User: The target is an acyl carrier protein from Gammaproteobacteria: MTSIQNQIEELLGTFWDEREIAIASDPTSINDLGAPMDSLTACEAMIDIDVIVGKKVPVEVVIRNGGYESRDQFIQQVTEGVLTYLGKGNE

The starting binder is a nanobody, numbered sequentially: QVQLVESGGGLVRPGGSLRLSCAASGSVSGISAMGWYRQAPGKQRELVARILRRGLIIYADSVKGRFTISRDNAKNAVYLQMNSLKPEDTAVYYCNAINALITIEEYWGQGTQVTVSS

Predicted starting complex, target first:
Amino acid sequence: MTSIQNQIEELLGTFWDEREIAIASDPTSINDLGAPMDSLTACEAMIDIDVIVGKKVPVEVVIRNGGYESRDQFIQQVTEGVLTYLGKGNE
Amino acid sequence: QVQLVESGGGLVRPGGSLRLSCAASGSVSGISAMGWYRQAPGKQRELVARILRRGLIIYADSVKGRFTISRDNAKNAVYLQMNSLKPEDTAVYYCNAINALITIEEYWGQGTQVTVSS
Repeated sequence: MTSIQNQIEELLGTFWDEREIAIASDPTSINDLGAPMDSLTACEAMIDIDVIVGKKVPVEVVIRNGGYESRDQFIQQVTEGVLTYLGKGNE
Repeated sequence: QVQLVESGGGLVRPGGSLRLSCAASGSVSGISAMGWYRQAPGKQRELVARILRRGLIIYADSVKGRFTISRDNAKNAVYLQMNSLKPEDTAVYYCNAINALITIEEYWGQGTQVTVSS
């Protein structure tokens, strides 16, 4: 089985890449703050994260206000937030 | 409120192939993932393959390279192509769907028998 961390990272990468395609196809879909991934859109990824980890992870402890500026920032920060919530903070 | 109907099981010789199908009906718009589990006699049910709504695919190590999961969004269906079957793959295969919008709700099919035997 691919590890939980790898599954989360692959999911988030796919989610970001789908958002980039949507913006390229309809530039009016970017939020008013200009961030490629706003916090409300990022919350949709949490539905898929919850499937991967098998329980509801609180959005407010994982998703930053103001959204995300890069693919790497999005993947790293959300993954760290999820793993910390699950009790893997000693890592 | 989600009903899952499986088909495609059967008896096959080692090295053979089978294709499992699972169609979902009912409140399907909230389905976040679909997949296949299997249970052999005396063993615990184990994940075989899962495909998330956004296309992430997860396989058990024992089936990687031999099994392929795919979906047809228009039919709300998921398929498991099983190639190079081994006696160890003998089990009841269950379709599974997960709705994770508000809470995590799991739905299961009735199971279809796959038997790999000489």

Where do they meet?

Model: The binder's CDR2 lies against target helices around Glu10, Phe15, Asp48 and Val51, while CDR3 reaches the target's Lys56 loop. All structures and binding effects here are computed, not measured.

User: Binder Leu52 packs against target Asp48, Val51 and Ile52; Ala100 has a backbone hydrogen bond with target Lys56; Ile104 touches target Asp50, Lys55 and Lys56. What about aspartate, arginine and valine, respectively?

Model: This variant is predicted to weaken binding greatly, with no reliable pose. Aspartate may suit that largely hydrophobic patch poorly.

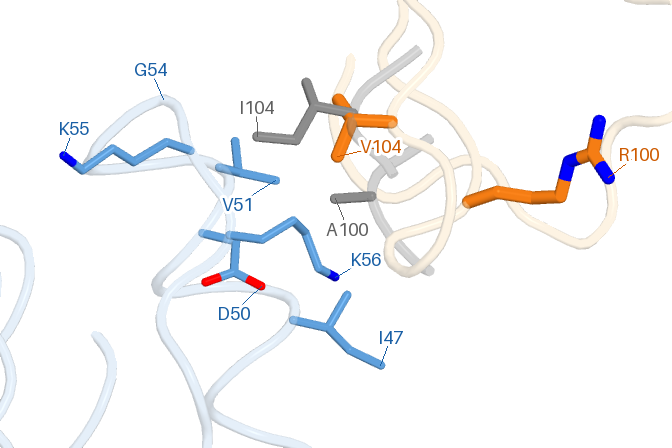
Val104 and Arg100 overlaid on the parent pose near target Asp50 and Lys56, with old side chains gray, new ones orange and target residues blue. In every panel, a dashed line is a polar contact in that particular model; only those that persist from model to model count as bonds in the text.

User: And serine in place of Arg50, isoleucine in place of Leu52 and leucine in place of Ile58? Arg50 grazes target Val51, and Ile58 meets target Gln7.

Model: Predicted binding weakens sharply, leaving placement uncertain. Side-chain shape may matter, though no mutation is isolated.

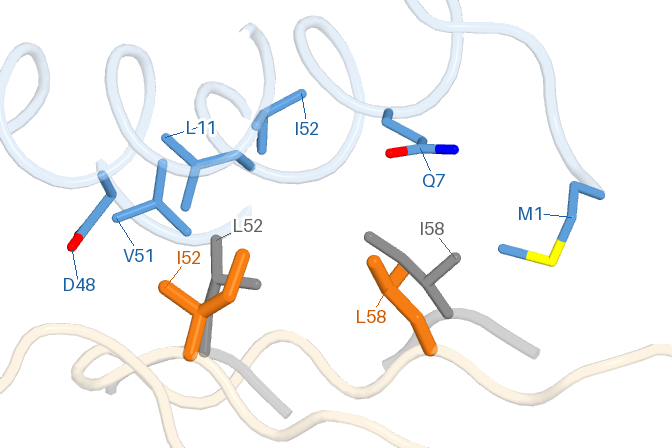
Ile52 and Leu58 with target Gln7, Val51 and Ile52.

User: What about threonine in place of both Ser32 and Arg53, which brush target Ile47 and Asp48, plus glutamine in place of Asn99, which lacks steady contact?

Model: Binding is predicted to weaken greatly, without a dependable pose. Such faint contacts don't explain why.

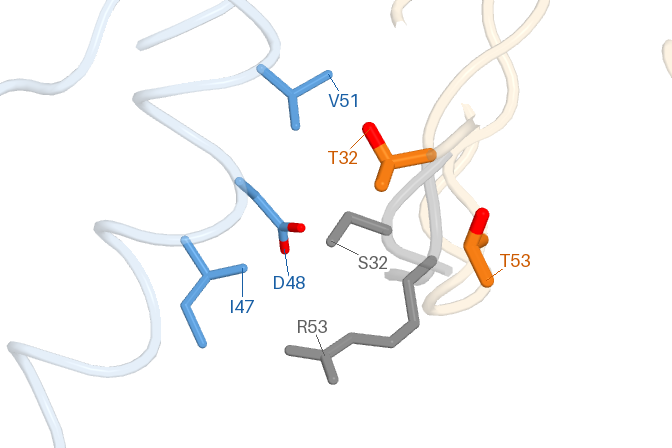
Thr32 and Thr53 with target Ile47, Asp48 and Val51.

User: Leucine in place of both Arg53 and Ala33, which skims target Val51, with asparagine in place of Leu52?

Model: Predicted binding is much weaker and the pose unresolved. Polar asparagine may sacrifice hydrophobic packing.

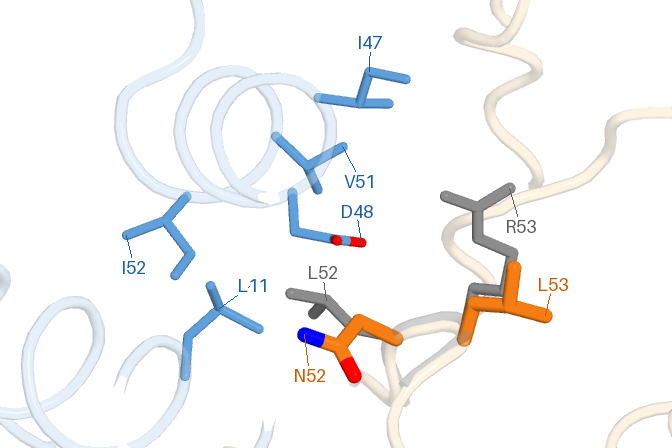
Asn52 and Leu53 overlaid on the parent pose near target Asp48 and Val51.

User: Tyrosine in place of Arg50, histidine in place of Leu52, and valine in place of Tyr59, which grazes target Met1?

Model: These are predicted to weaken binding severely, and no convincing pose emerges. Two rings might crowd target Val51.

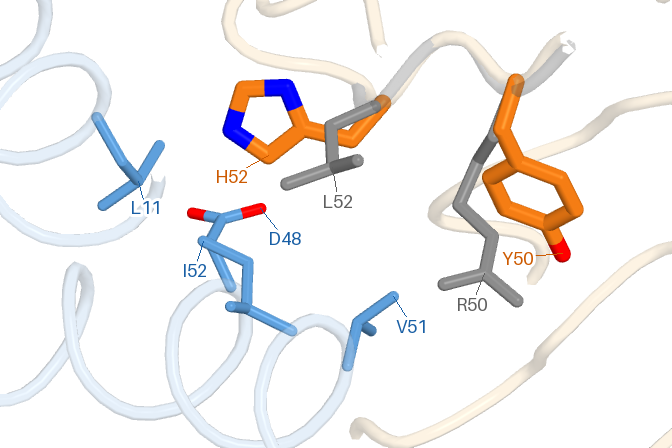
His52 and Tyr50 overlaid on the parent pose near target Val51 and Ile52.

User: Arginine in place of Met34, methionine in place of Leu56 and leucine in place of Ile104? Met34 lacks steady contact; Leu56 touches target Glu10 and Ile52.

Model: This is predicted to strengthen binding and becomes the parent sequence. Met56 packs against target Gln7, Glu10 and Leu11, Leu104 adds target Gly54, and Arg34 makes no lasting contact. Broader packing may explain the gain.

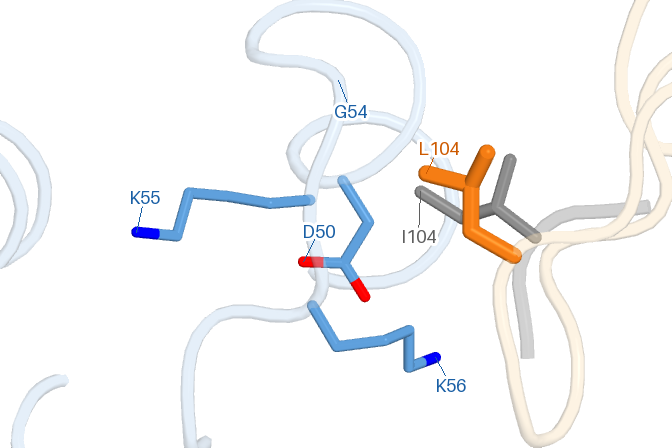
Leu104 with target Asp50, Gly54, Lys55 and Lys56.

User: Methionine in place of Arg34, serine in place of Arg54 and arginine in place of Ala100? Arg54 packs against target Phe15 and Asp48 and forms a salt bridge with Glu18.

Model: The prediction is far weaker binding. Ser54 hydrogen-bonds to target Asp48 but loses Phe15 and Glu18. Arg100 pairs with target Asp50 yet approaches positive Lys56. Lost packing and repulsion may outweigh the new bonds.

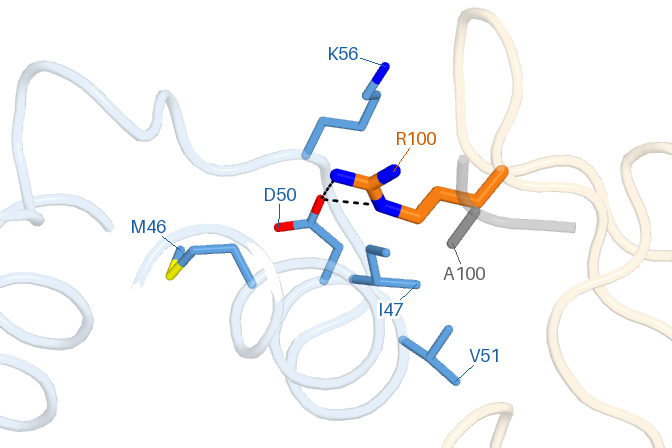
Arg100 with target Ile47, Asp50 and Lys56.

User: Phenylalanine in place of Leu52, now against target Val51 and Ile52, with glycine in place of Arg54?

Model: The pair is predicted to weaken binding. Phe52 keeps those contacts and adds target Asp48, but Gly54 loses the salt bridge and Phe15 packing, a plausible cause.

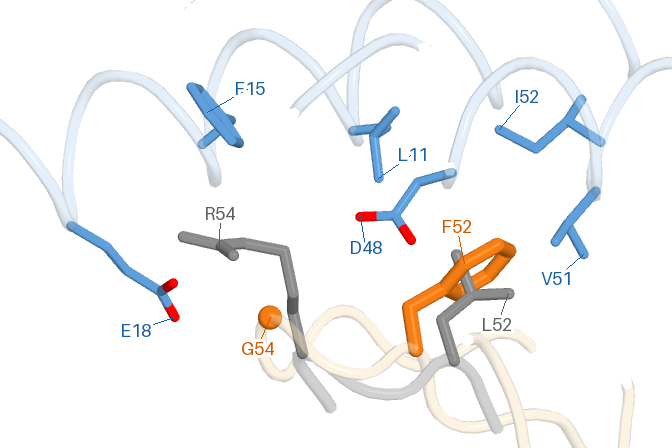
Phe52 and Gly54 with target Phe15, Glu18 and Val51.

User: Glutamate in place of Arg54, with leucine in place of Met56, which touches target Gln7, Glu10 and Leu11?

Model: Binding is predicted to strengthen, so both enter the parent sequence. Glu54 packs against target Leu11 and Phe15, forms a salt bridge with Arg19, and bonds to Asp48 through its backbone. These probably offset repulsion from target Glu18. Leu56 retains target Glu10 and Leu11.

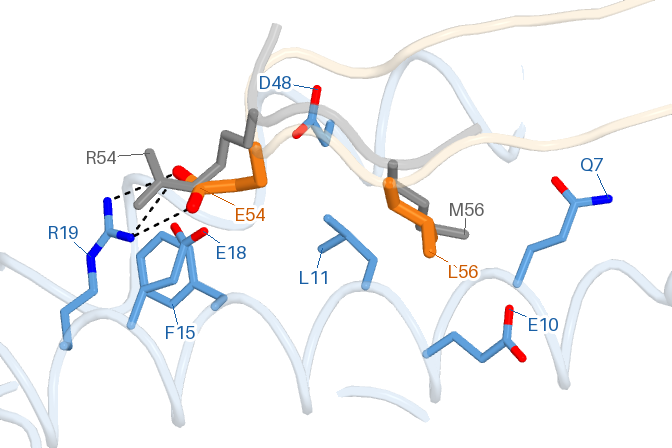
Glu54 and Leu56 with target Leu11, Phe15, Glu18 and Arg19.

User: Leucine in place of Ser32, tyrosine in place of Arg50 and glutamine in place of Thr103? Arg50 now packs against target Val51; Thr103 grazes target Lys56.

Model: Predicted binding weakens greatly, with no settled pose. Added bulk near target Val51 could be responsible.

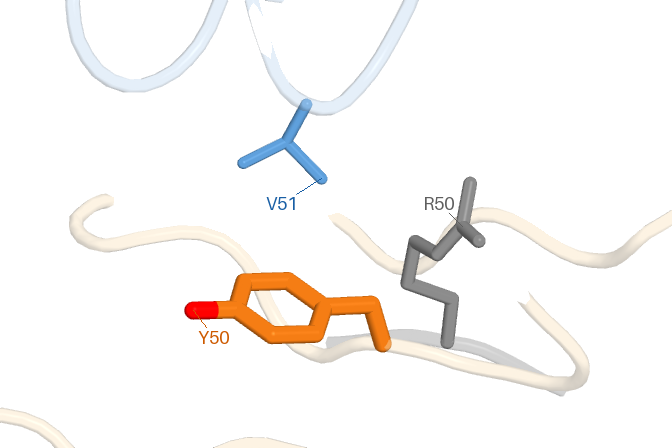
Tyr50 with target Val51.

User: Asparagine in place of Leu56, valine in place of Ile102 and glutamine in place of Thr103? Ile102 also skims target Lys56.

Model: Together they are predicted to strengthen binding, giving a new parent sequence. Asn56 hydrogen-bonds to target Thr14 and the Glu10 backbone while packing against Leu11 and Thr14. Val102 gains a backbone bond with target Lys56, which Gln103 only brushes. The added hydrogen bonds likely help.

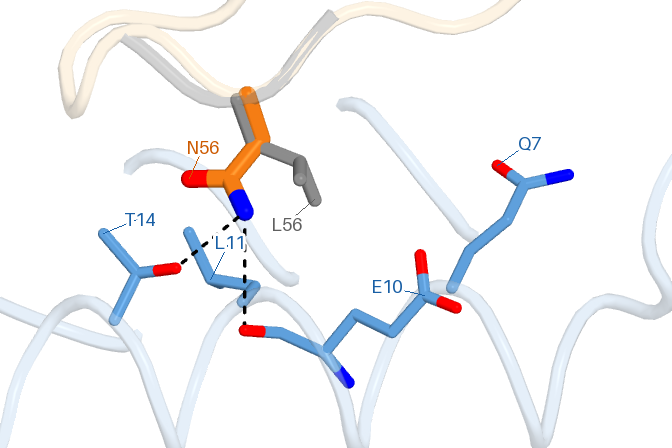
Asn56 with target Glu10, Leu11 and Thr14.

User: Aspartate in place of Glu54, isoleucine in place of Tyr59 and glutamate in place of Leu104, which now covers target Asp50, Val51, Gly54 and Lys55?

Model: Much weaker binding is predicted, with no trustworthy pose. Asp54 may be too short for glutamate's contacts, and target Asp50 could repel Glu104.

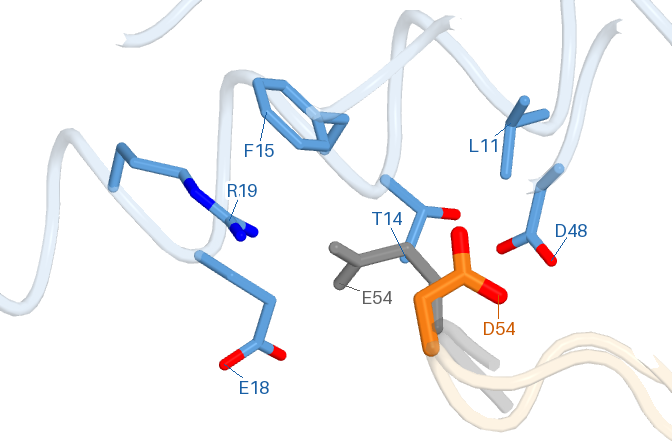
Asp54 overlaid on the parent pose near target Phe15, Glu18 and Arg19.

User: Phenylalanine in place of Ser32, and valine in place of both Ile58 and Ile98? Ile58 meets target Met1 and Gln7; Ile98 meets target Val51.

Model: This is predicted to weaken binding markedly, leaving the pose undetermined. The valines may loosen packing, or phenylalanine may crowd the interface.

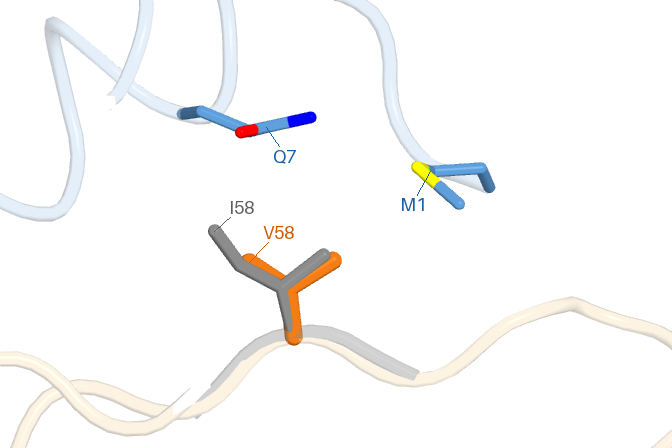
Val58 overlaid on the parent pose near target Met1 and Gln7.

User: Threonine in place of Ser32 and tyrosine in place of Leu52, which sits against target Asp48, Val51 and Ile52?

Model: Predicted binding weakens drastically, without a credible pose. Tyrosine may fit poorly, but Thr32 cannot be ruled out.

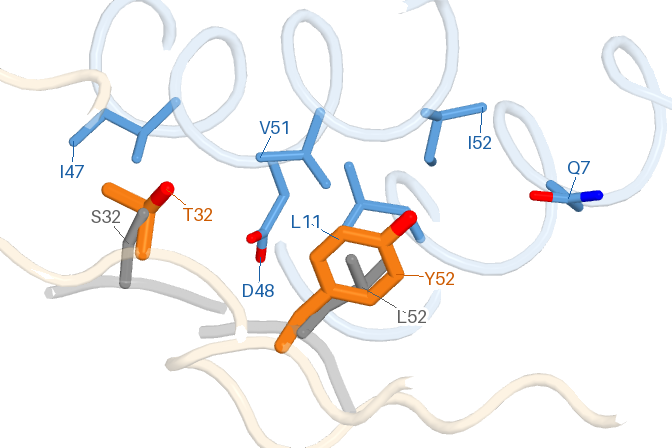
Tyr52 and Thr32 overlaid on the parent pose near target Asp48 and Val51.

User: Tryptophan in place of Ala100, aspartate in place of Val102 and glutamine in place of Leu104? The first two make backbone bonds with target Lys56.

Model: They are predicted to weaken binding greatly, and placement is unclear. Bulk and polarity may disturb CDR3's fit.

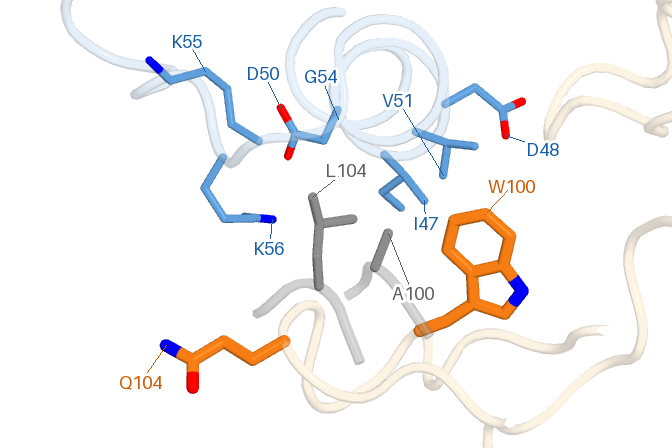
Gln104 and Trp100 overlaid on the parent pose near target Asp50 and Lys56.

User: Phenylalanine in place of Asn56, threonine in place of Ile58 and histidine in place of Tyr59? They touch target Glu10, Leu11 and Thr14; Met1 and Gln7; and, lightly, Met1.

Model: Binding is predicted to be far weaker. Phe56 packs against the same residues without hydrogen bonds, while Thr58 and His59 make no steady contact. Both losses probably contribute.

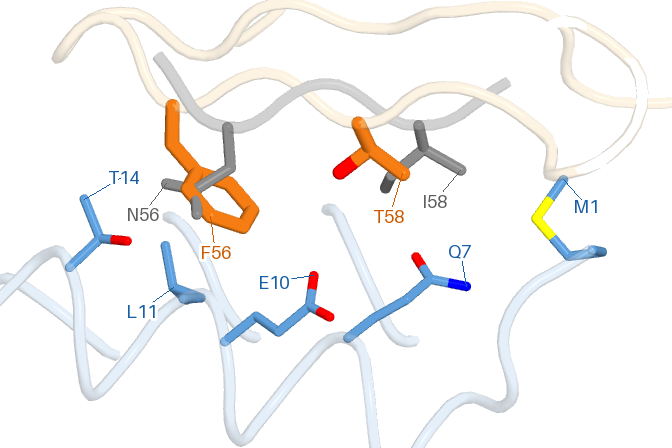
Phe56 and Thr58 with target Met1, Gln7, Glu10 and Thr14.

User: Which design is best overall?

Model: The last parent sequence, with Arg34, Glu54, Asn56, Val102, Gln103 and Leu104, is predicted to bind far more strongly than the start: QVQLVESGGGLVRPGGSLRLSCAASGSVSGISARGWYRQAPGKQRELVARILREGNIIYADSVKGRFTISRDNAKNAVYLQMNSLKPEDTAVYYCNAINALVQLEEYWGQGTQVTVSS

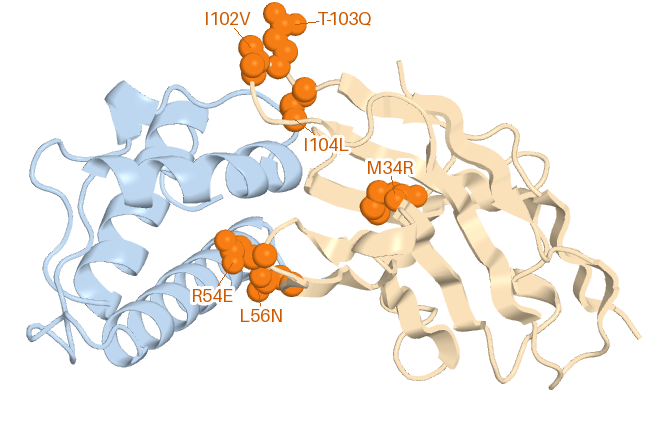
The final complex, with the target pale blue, the binder pale orange and changed side chains as orange spheres.

User: What does this target want from a binder?

Model: The predictions favor hydrophobic cover of target Val51 by binder Leu52, Ile98 and Leu104, with Ile58 against target Met1 and Gln7. Binder position 54 appears to need enough length to reach target Phe15, preferably glutamate pairing with Arg19. At binder position 56 they favor asparagine bonding to target Glu10 and Thr14, and at 100 and 102, small residues whose backbones engage target Lys56.

They disfavor replacing binder Leu52 or Arg50, shortening 54, enlarging 32 or 100, and making 104 polar. Because mutations always come in groups, each preference remains an inference.